# Fitting an antibody to a tail terminator

This site on the tail terminator protein posed a problem of mixed chemistry. Aromatic, aliphatic and proline side chains offered surface to bury, while polar and charged groups among them needed either water or a partner. An antibody Fv had to accommodate both. All structures and binding outcomes described here were inferred by computation, not measured.

Target sequence: MSYTTDIVEGLAELLDEQGLGTYGPPDEPYPSDGTAIVIGFMPAAPDPVICLTPYPVEDTGGTDAITAVQVRMRAGRDPRKVYALADAVLSLLHGREHFRLRGVPVALMWRQSEAQLGLDSTGRMEMSANYYARTTRPGPNAYE

Starting antibody: VH: EVTLKESGPALVKPTQTLTLTCTFSGFSLSTSGNIVGWIRQPPGKALEWLANIWWNDIKVYNPSLKNRLTISKDTSKNQVVLTMTNMDPVDTATYYCARYRFGKDAVWGQGTMVTVSS VL: DIQMTQSPSSLSASVGDRVTITCLASEDIFRALAWYQQKPGKAPKLLIYAASILESGVPSRFSGSGSGTDYTLTISSLQPEDFATYYCQQLFGFSFTFGGGTKVEIK

Computed backbone of the complex, before any changes:
Amino acid sequence: MSYTTDIVEGLAELLDEQGLGTYGPPDEPYPSDGTAIVIGFMPAAPDPVICLTPYPVEDTGGTDAITAVQVRMRAGRDPRKVYALADAVLSLLHGREHFRLRGVPVALMWRQSEAQLGLDSTGRMEMSANYYARTTRPGPNAYE
Amino acid sequence: EVTLKESGPALVKPTQTLTLTCTFSGFSLSTSGNIVGWIRQPPGKALEWLANIWWNDIKVYNPSLKNRLTISKDTSKNQVVLTMTNMDPVDTATYYCARYRFGKDAVWGQGTMVTVSS
Amino acid sequence: DIQMTQSPSSLSASVGDRVTITCLASEDIFRALAWYQQKPGKAPKLLIYAASILESGVPSRFSGSGSGTDYTLTISSLQPEDFATYYCQQLFGFSFTFGGGTKVEIK
């Protein structure tokens, strides 16, 4: 498993464990009556979705890194529901210290930014929030 | 409504430094989720990814070329610049820039042909 | 870097044929895969993103499928304008690598 996969799948698993949605095997259907947690793209259904996309922020010559995950959210046509979903994710992740994402040590996670993305083609409000994680990342040139 | 256009010299001599500019409209590279990349294609050969720059100014390079490449952005001018040092005839190619957006489409420029010869 | 292995490198086909092209990623890319069509002298044209979502204006005879490491582009009934070179590109890793391309030629 790569560092990036451990971060993004670890985060998906954490959200699932904490009751914000269901992260399942790629060959199984999304939940019909709950929030789907997905990686990389927003499916057409179900209405409530948490979509995770990892991206780099900072790598040093050592093992200290900042890696980000953009959390893109949708919760149907009532925009208050996506606001509530975004608040639940914030409560879980912002300021969270000293935990692991699939074994990757995370010293701190925080919301760096948030945006309303407007309505999709079927009138569902989308939002994004960028969460930064300060992690320990092993690498071939790491000094520690 | 998103457009990108590559500009730079059509001819470069071996050992010189190539500088290419991607000028774009219809998005801002300061907006979260936008990535601009450079790709090249030698005549009759496959597409080769060169470098990416994210909206947060993070840069990633093709490892086989990383010592020769520098990517930067000027968000006020809607430009991304690629510099490639020590040009060689094997670097003759069409150079493209493209905009990627998380979980969404990609839009390409039309490309600019760069020939490296003495 | 995530390596993309695209096959076949070329194929010959007739108008009306069903054509399939595959890309294999060296690790899971979570359906972050684009398919492009390229005609000589032109920039690549996006056909499919997120492995299976058709770009606006792309004919419905094009489809994409797959998950994990294995991805497929299908043209259900080849048309004269579909003779081109096709590329996949993965967009999950931070290095946005391409497959080697598949040239679709008239038989």
């Amino acid at each position: 498993m790569s560092y990036t996969t451990d971060i993004v799948e670890g985060l998906a698993e954490l959200l699932d464990e904490q009751g914000l949605g269901t992260y399942g095997p790629p060959d199984e259907p999304y939940p019909s009556d709950g929030t789907a947690i997905v990686i990389g793209f927003m499916p057409a259904a179900p209405d409530p979705v948490i979509c995770l996309t990892p991206y780099p922020v900072e790598d040093t010559g050592g093992t200290d890194a900042i890696t980000a995950v953009q959390v893109r959210m949708r919760a149907g046509r009532d925009p208050r529901k996506v606001y509530a979903l975004a608040d639940a994710v914030l409560s879980l992740l912002h300021g969270r210290e000293h935990f692991r994402l699939r074994g990757v040590p995370v010293a701190l996670m925080w919301r760096q930014s948030e945006a309303q993305l407007g309505l999709d083609s079927t009138g569902r409000m989308e939002m994004s929030a960028n969460y930064y994680a300060r992690t320990t990342r092993p690498g071939p040139n790491a000094y520690e | 409504e998103v457009t990108l256009k590559e500009s730079g010299p059509a001819l470069v001599k071996p050992t010189q430094t190539l500088t290419l500019t991607c000028t774009f409209s219809g998005f801002s590279l300061s907006t979260s989720g936008n990535i601009v990349g450079w790709i090249r294609q030698p005549p009759g050969k496959a597409l080769e990814w060169l470098a990416n720059i994210w909206w947060n100014d993070i840069k990633v390079y093709n490892p086989s070329l990383k010592n020769r490449l520098t990517i930067s952005k000027d968000t006020s001018k809607n430009q991304v610049v690629l510099t490639m040092t020590n040009m060689d005839p094997v670097d003759t190619a069409t150079y493209y820039c493209a905009r990627y957006r998380f979980g969404k489409d990609a839009v390409w420029g039309q490309g600019t042909m760069v020939t490296v010869s003495s | 870097d995530i390596q993309m292995t695209q096959s076949p490198s070329s194929l010959s086909a007739s108008v009306g044929d069903r054509v399939t092209i595959t890309c294999l990623a060296s690790e899971d890319i979570f359906r972050a895969l684009a398919w492009y069509q390229q005609k000589p002298g032109k920039a690549p044209k996006l056909l499919i993103y997120a492995a299976s979502i058709l770009e606006s204006g792309v004919p419905s005879r094009f489809s994409g499928s797959g998950s994990g490491t294995d991805y497929t582009l299908t043209i259900s009934s080849l048309q004269p304008e579909d003779f081109a070179t096709y590329y996949c590109q993965q967009l999950f890793g931070f290095s946005f690598t391409f497959g080697g391309g598949t040239k679709v030629e008239i038989k």

Numbering runs sequentially along each chain, not by an antibody scheme. Each round was built on and compared with the best design so far, called the reference.

## Round 1: heavy-chain Trp55Asp / light-chain Phe30Asn

Heavy-chain Trp55Asp with light-chain Phe30Asn ranked far worse than the start. Trp55 had rested against target Tyr55, and Phe30 against target Thr5, Glu9 and Ile39. The variant could not be placed reliably on the target. Small polar groups probably failed to replace the rings' packing, though neither swap could be blamed alone.

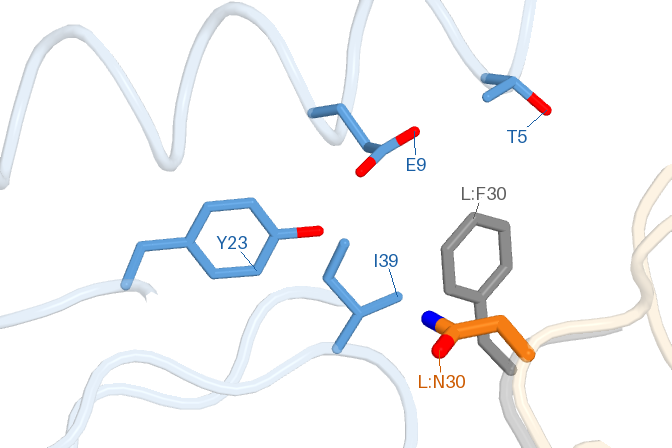
Light-chain Phe30Asn is overlaid on the reference pose, with the old side chain gray, the new one orange, and target Thr5, Glu9, Tyr23 and Ile39 blue. In every panel, a dashed line is a polar contact in that particular model; only those that persist from model to model count as bonds in the text.

## Round 2: heavy-chain Phe102Met / light-chain Ala32Leu

Heavy-chain Phe102Met with light-chain Ala32Leu gave a better predicted binder. Methionine kept the ring's contacts with target Thr53, Tyr55 and Gln70, and leucine reached target Gly40, whereas alanine had made no consistent contact. The added packing may have outweighed a lost hydrogen bond between heavy-chain Ser32 and target Gln70. Both swaps entered the reference.

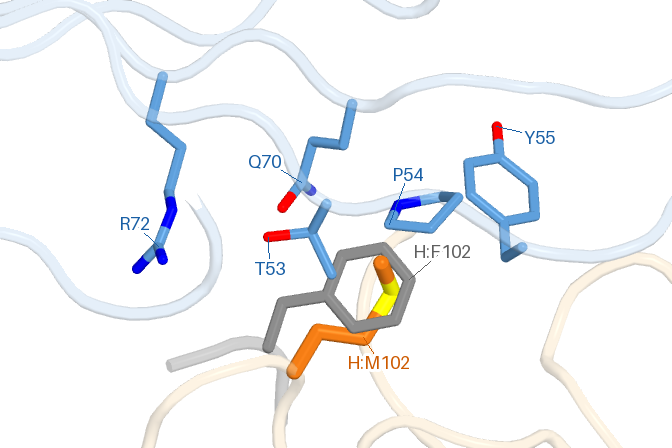
Heavy-chain Phe102Met is shown with target Thr53, Tyr55, Gln70 and Arg72.

## Round 3: light-chain Phe92Trp/Phe94Asp

Light-chain Phe92Trp/Phe94Asp, both in CDR-L3, ranked worse and was dropped. Trp92 kept target Val8 and Pro54 while trading Thr4 for Ile39. Phe94 had covered target Thr4, Pro54, Tyr55 and Pro56, but aspartate reached only Pro56, a plausible source of the decline. Light-chain Ser67 also lost touch with target Pro26.

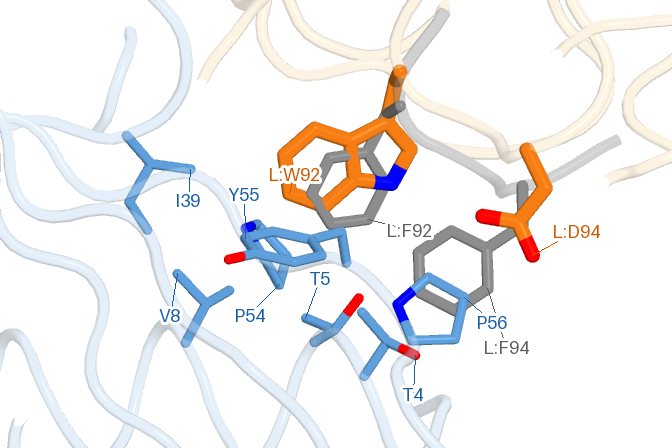
Light-chain Phe92Trp/Phe94Asp appears with target Thr4, Val8, Ile39, Pro54, Tyr55 and Pro56.

## Round 4: light-chain Phe92Trp/Phe94Arg

Light-chain Phe92Trp/Phe94Arg made a far poorer predicted binder, with no dependable model of the complex. It differed from the preceding variant only at position 94, so arginine was less well tolerated there than aspartate. A long, charged side chain probably suited the surface around target Pro54 and Pro56 badly.

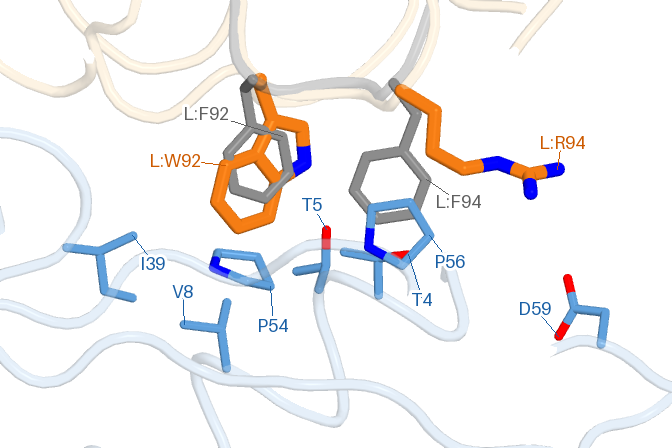
Light-chain Phe92Trp/Phe94Arg is overlaid on the reference pose near target Val8, Ile39, Pro54, Pro56 and Asp59.

## Round 5: light-chain Phe30Asn/Leu32Ile

With light-chain Phe30Asn/Leu32Ile, the design ranked far worse, and its placement was uncertain. These CDR-L1 swaps removed the ring lying on target Thr5, Glu9 and Ile39 and altered the branching next to target Gly40. Losing the ring was the larger chemical change, but its effect was not isolated.

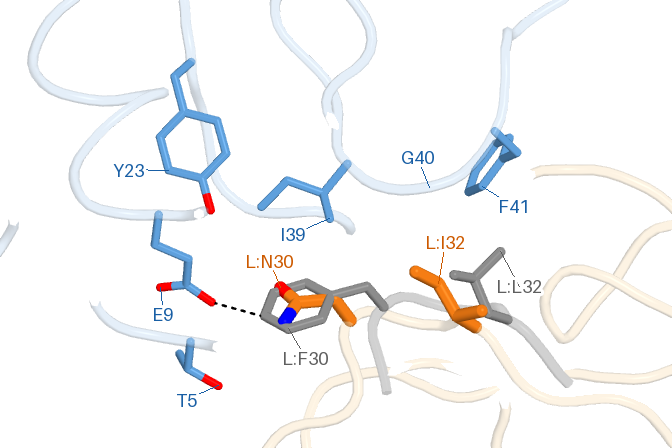
Light-chain Phe30Asn/Leu32Ile is drawn with target Thr5, Glu9, Ile39, Gly40 and Phe41.

## Round 6: heavy-chain Ser32Tyr / light-chain Phe92Leu

Pairing heavy-chain Ser32Tyr with light-chain Phe92Leu produced a poorer predicted binder. Tyrosine kept serine's hydrogen bond to target Asn130, added one to Gln70 and packed against both. Leu92 still met target Thr4 and Pro54 but no longer reached Val8. Thinner packing against that helix may have cost more than the tyrosine supplied.

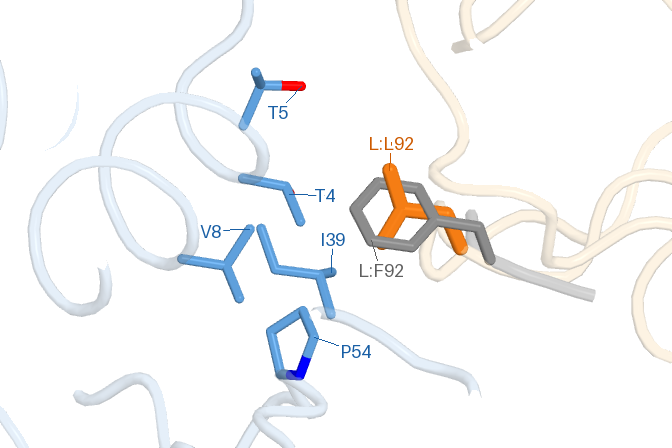
Light-chain Phe92Leu is shown beside target Thr4, Val8, Ile39 and Pro54.

## Round 7: heavy-chain Gly33His/Asn56Trp

Heavy-chain Gly33His/Asn56Trp ranked far worse than the reference. Gly33 had only grazed target Gln70, and Asn56 had brushed target Tyr55, Pro56, Val57 and Tyr132. Such light contact need not mean spare room. The large rings may have crowded the interface or distorted their loops, but no trustworthy structure emerged to show this.

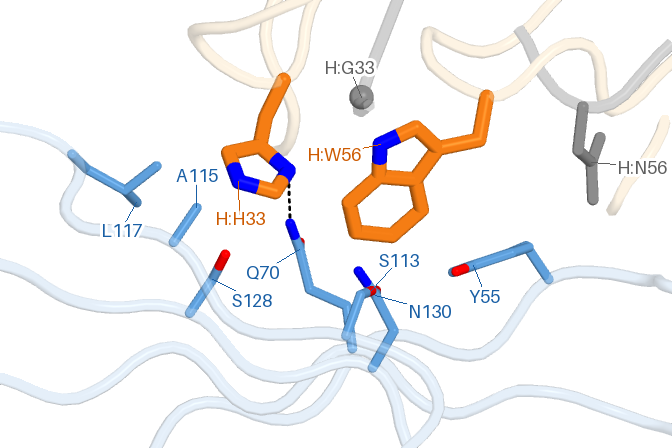
Heavy-chain Gly33His/Asn56Trp appears with target Tyr55, Gln70, Leu117, Ser128 and Asn130.

## Round 8: heavy-chain Lys104Trp / light-chain Arg31Met

The variant carrying heavy-chain Lys104Trp and light-chain Arg31Met was a poorer predicted binder. Tryptophan removed a positive charge near target Arg72 and packed against that residue, while Met31, like the arginine before it, scarcely met target Pro26. These apparently harmless or helpful contact changes did not explain the result.

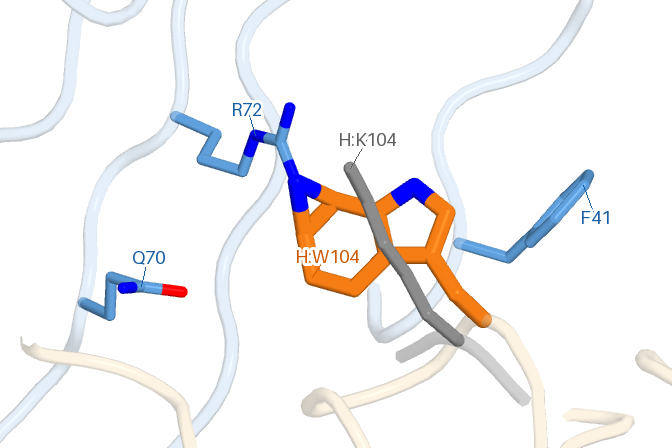
Heavy-chain Lys104Trp is drawn with target Phe41, Gln70 and Arg72.

## Round 9: heavy-chain Asn56Leu / light-chain Phe92Met

Heavy-chain Asn56Leu and light-chain Phe92Met together ranked far worse. Leucine removed a hydrogen-bonding amide near target Tyr55 and Pro56, and methionine replaced a rigid ring against target Thr4, Val8 and Pro54. Either loss could have mattered, and the modelled complex was too uncertain to reveal new contacts.

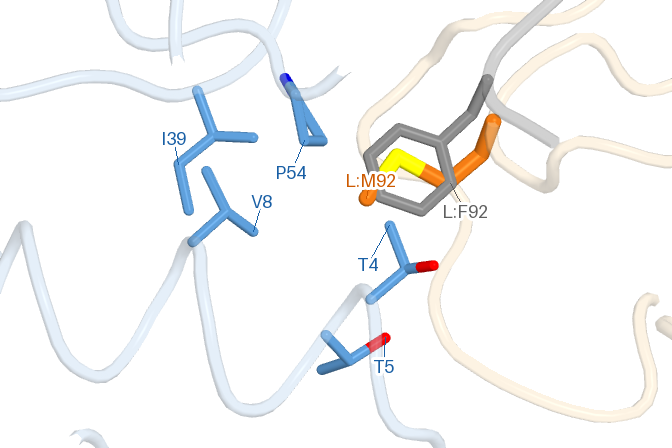
Light-chain Phe92Met is shown with target Thr4, Val8, Ile39 and Pro54.

## Round 10: light-chain Phe30Ala/Tyr49Arg

Light-chain Phe30Ala/Tyr49Arg yielded a much poorer predicted binder with no reliable orientation on the target. Alanine's methyl group was unlikely to span target Thr5, Glu9 and Ile39 as Phe30 had. Arginine also introduced charge at a framework position that had lightly touched the nonpolar target Phe41.

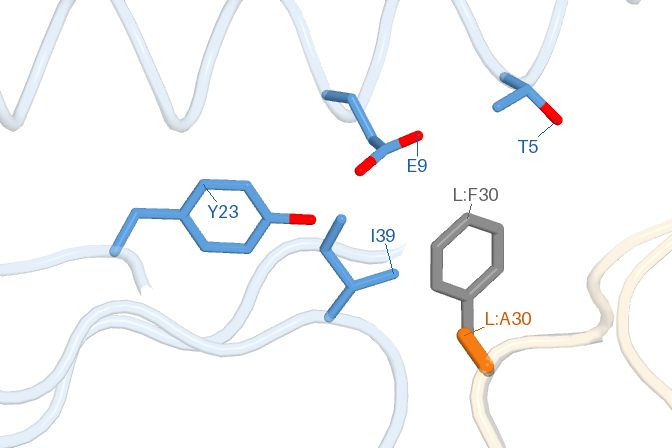
Light-chain Phe30Ala is overlaid on the reference pose beside target Thr5, Glu9, Tyr23 and Ile39.

## Round 11: heavy-chain Trp54Phe/Trp55Ile

In CDR-H2, heavy-chain Trp54Phe/Trp55Ile ranked far worse. Trp54 had lain against target Pro56 and Trp55 against target Tyr55, but the variant could not be positioned with confidence. Both replacements were hydrophobic, which suggested that at least one position also depended on tryptophan's size or shape.

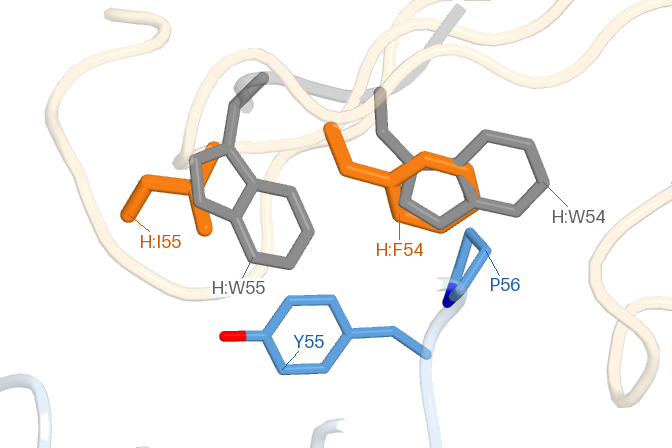
Heavy-chain Trp54Phe/Trp55Ile appears beside target Tyr55 and Pro56.

## Round 12: light-chain Glu27Thr/Phe30Ala

Light-chain Glu27Thr/Phe30Ala was a far poorer predicted binder, and its contacts could not be assigned. The swaps shortened a side chain that had hydrogen-bonded to target Ser2 and removed the ring over target Thr5, Glu9 and Ile39. Variants lacking Phe30 had now ranked far worse alongside several different swaps, implicating that ring without isolating it.

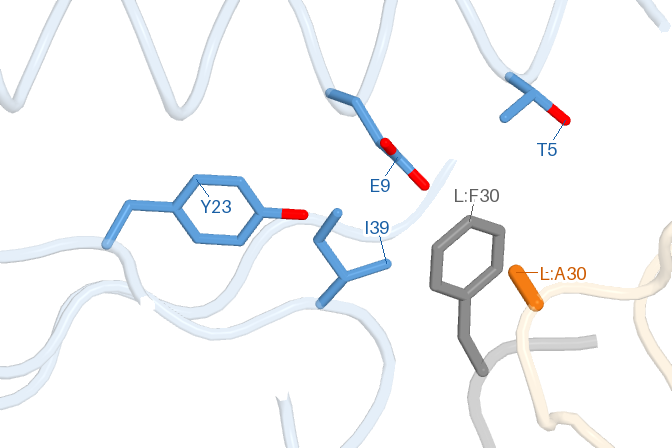
Light-chain Phe30Ala is drawn with target Thr5, Glu9, Tyr23 and Ile39.

## Round 13: light-chain Ile53Met/Phe94Val

With light-chain Ile53Met/Phe94Val, the antibody ranked far worse and had no credible placement. Ile53 had touched target Phe41, while Phe94 had spanned target Thr4 and Pro54 through Pro56. Valine was probably too short for that span, and flexible methionine may have fitted less snugly than isoleucine.

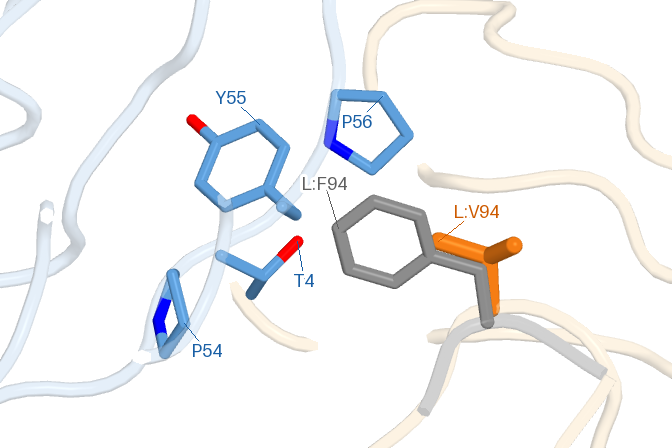
Light-chain Phe94Val is shown with target Thr4, Pro54, Tyr55 and Pro56.

## Round 14: heavy-chain Met102Leu / light-chain Phe94Ala

Combining heavy-chain Met102Leu with light-chain Phe94Ala gave a poorer predicted binder. Leu102 kept target Thr53 and Gln70 and gained a backbone hydrogen bond to Arg72, but lost Tyr55. Ala94 retained only target Pro56, and light-chain Phe92 parted from target Val8. The new bond apparently did not offset the reduced packing.

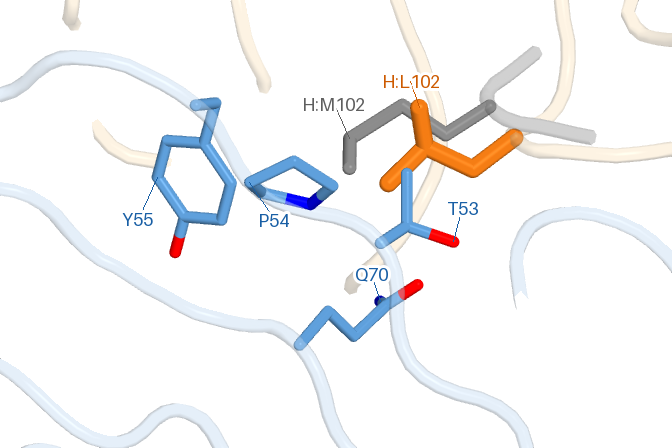
Heavy-chain Met102Leu appears with target Thr53, Pro54, Tyr55 and Gln70.

## Round 15: heavy-chain Ile58Leu / light-chain Phe94Tyr

Heavy-chain Ile58Leu with light-chain Phe94Tyr ranked far worse, leaving the round 2 design as the reference. Leu58 held target Pro56 but lost Val57. Tyr94 stayed on target Tyr55 and Pro56 and hydrogen-bonded to Thr4, but no longer packed against Thr4 or Pro54. So large a decline from conservative swaps suggested a region sensitive to exact shape.

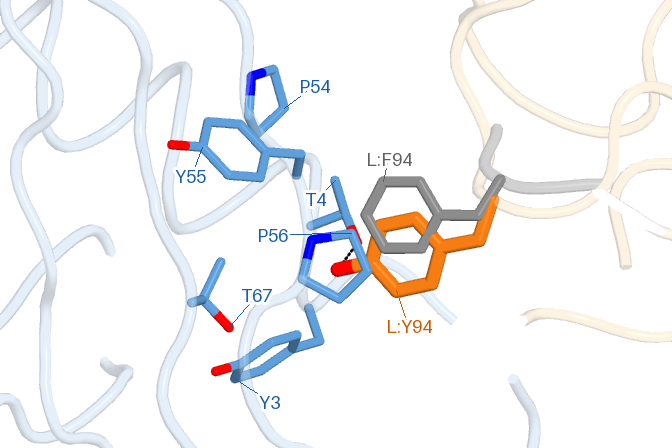
Light-chain Phe94Tyr is drawn with target Thr4, Pro54, Tyr55 and Pro56.

## Round 16: heavy-chain Met102Phe / light-chain Phe92Trp

Heavy-chain Met102Phe with light-chain Phe92Trp ranked better and became the reference. Phe102 kept target Thr53, Tyr55 and Gln70, adding a backbone hydrogen bond to Arg72. The broader ring of Trp92 bridged target Val8, Ile39 and Pro54, although both it and light-chain Phe94 now missed target Thr4.

Elsewhere, heavy-chain Ser32 regained its bond to target Gln70, and heavy-chain Ile58 reached target Glu58. Heavy-chain Arg101 replaced Lys104 as the positive charge near target Arg72. Trp92's presence in an improved design suggested that position 94 had been the liability in rounds 3 and 4.

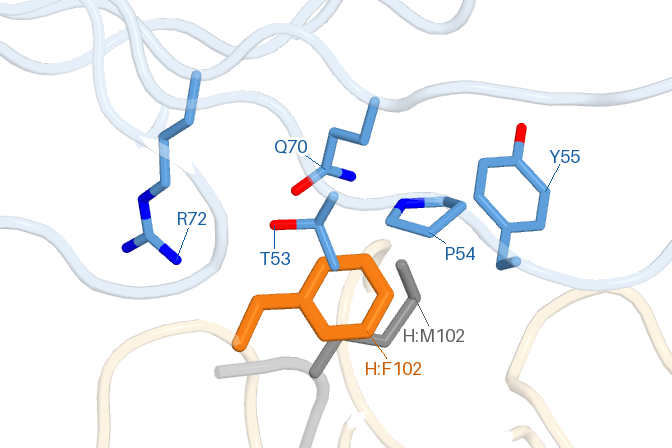
Heavy-chain Met102Phe is shown with target Thr53, Tyr55, Gln70 and Arg72.

## Round 17: heavy-chain Phe102Met / light-chain Tyr49Ile

Heavy-chain Phe102Met and light-chain Tyr49Ile made a better predicted binder, and both were kept. Met102 preserved the packing and backbone hydrogen bond of Phe102. Ile49 settled against target Phe41, which tyrosine had not steadily engaged. Heavy-chain Gly103 gained a backbone-to-backbone hydrogen bond with target Met42, and heavy-chain Lys104 packed against target Met42 and Arg72. A closer fit along this target loop may explain the gain, though the swaps were not tested separately.

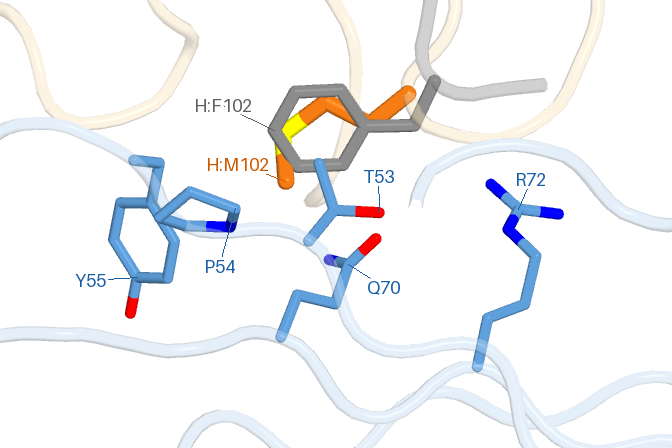
Heavy-chain Phe102Met appears beside target Thr53, Tyr55, Gln70 and Arg72.

## The resulting design

The round 17 design ranked best overall and was a far better predicted binder than the start. It differed by heavy-chain Phe102Met and light-chain Ala32Leu/Tyr49Ile/Phe92Trp, and its interface was modelled with confidence.

Final antibody: VH: EVTLKESGPALVKPTQTLTLTCTFSGFSLSTSGNIVGWIRQPPGKALEWLANIWWNDIKVYNPSLKNRLTISKDTSKNQVVLTMTNMDPVDTATYYCARYRMGKDAVWGQGTMVTVSS VL: DIQMTQSPSSLSASVGDRVTITCLASEDIFRLLAWYQQKPGKAPKLLIIAASILESGVPSRFSGSGSGTDYTLTISSLQPEDFATYYCQQLWGFSFTFGGGTKVEIK

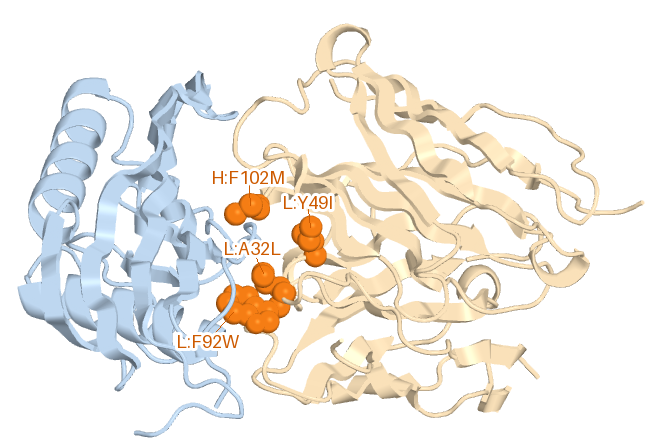
The whole final complex shows the target in pale blue and the antibody in pale orange, with side chains that differ from the start as orange spheres.

## What this target wants from a binder

The predictions favored broad aromatic side chains over the target's first helix and its Pro54 to Pro56 stretch. Light-chain Phe30 and Trp92 covered the helix and target Ile39, while light-chain Phe94 and heavy-chain Trp54 and Trp55 gathered along the stretch. Aliphatic residues completed the packing: heavy-chain Ile58 on target Pro56 through Glu58, light-chain Leu32 on target Gly40, and light-chain Ile49, Ala50 and Ile53 around target Phe41. At heavy-chain position 102, methionine and phenylalanine both reached target Tyr55, and each appeared in improved designs.

The favored polar contacts came from the heavy chain. Ser32 hydrogen-bonded to target Gln70 and Asn130, Asn56 to the backbone of target Pro56, and Gly103 to the backbones of target Gly40 and Met42. Lys104 formed a salt bridge with target Glu126.

Because swaps came in pairs, individual preferences remained inferences. With that caution, the predictions argued against shrinking the aromatics at light-chain positions 30, 92 and 94 or heavy-chain positions 54 and 55. They also disfavored a charge or hydroxyl at light-chain position 94, and bulky replacements for heavy-chain Gly33 and Asn56. They favored keeping the central rings and polar partners in place while extending nonpolar contact along target Ile39 to Met42.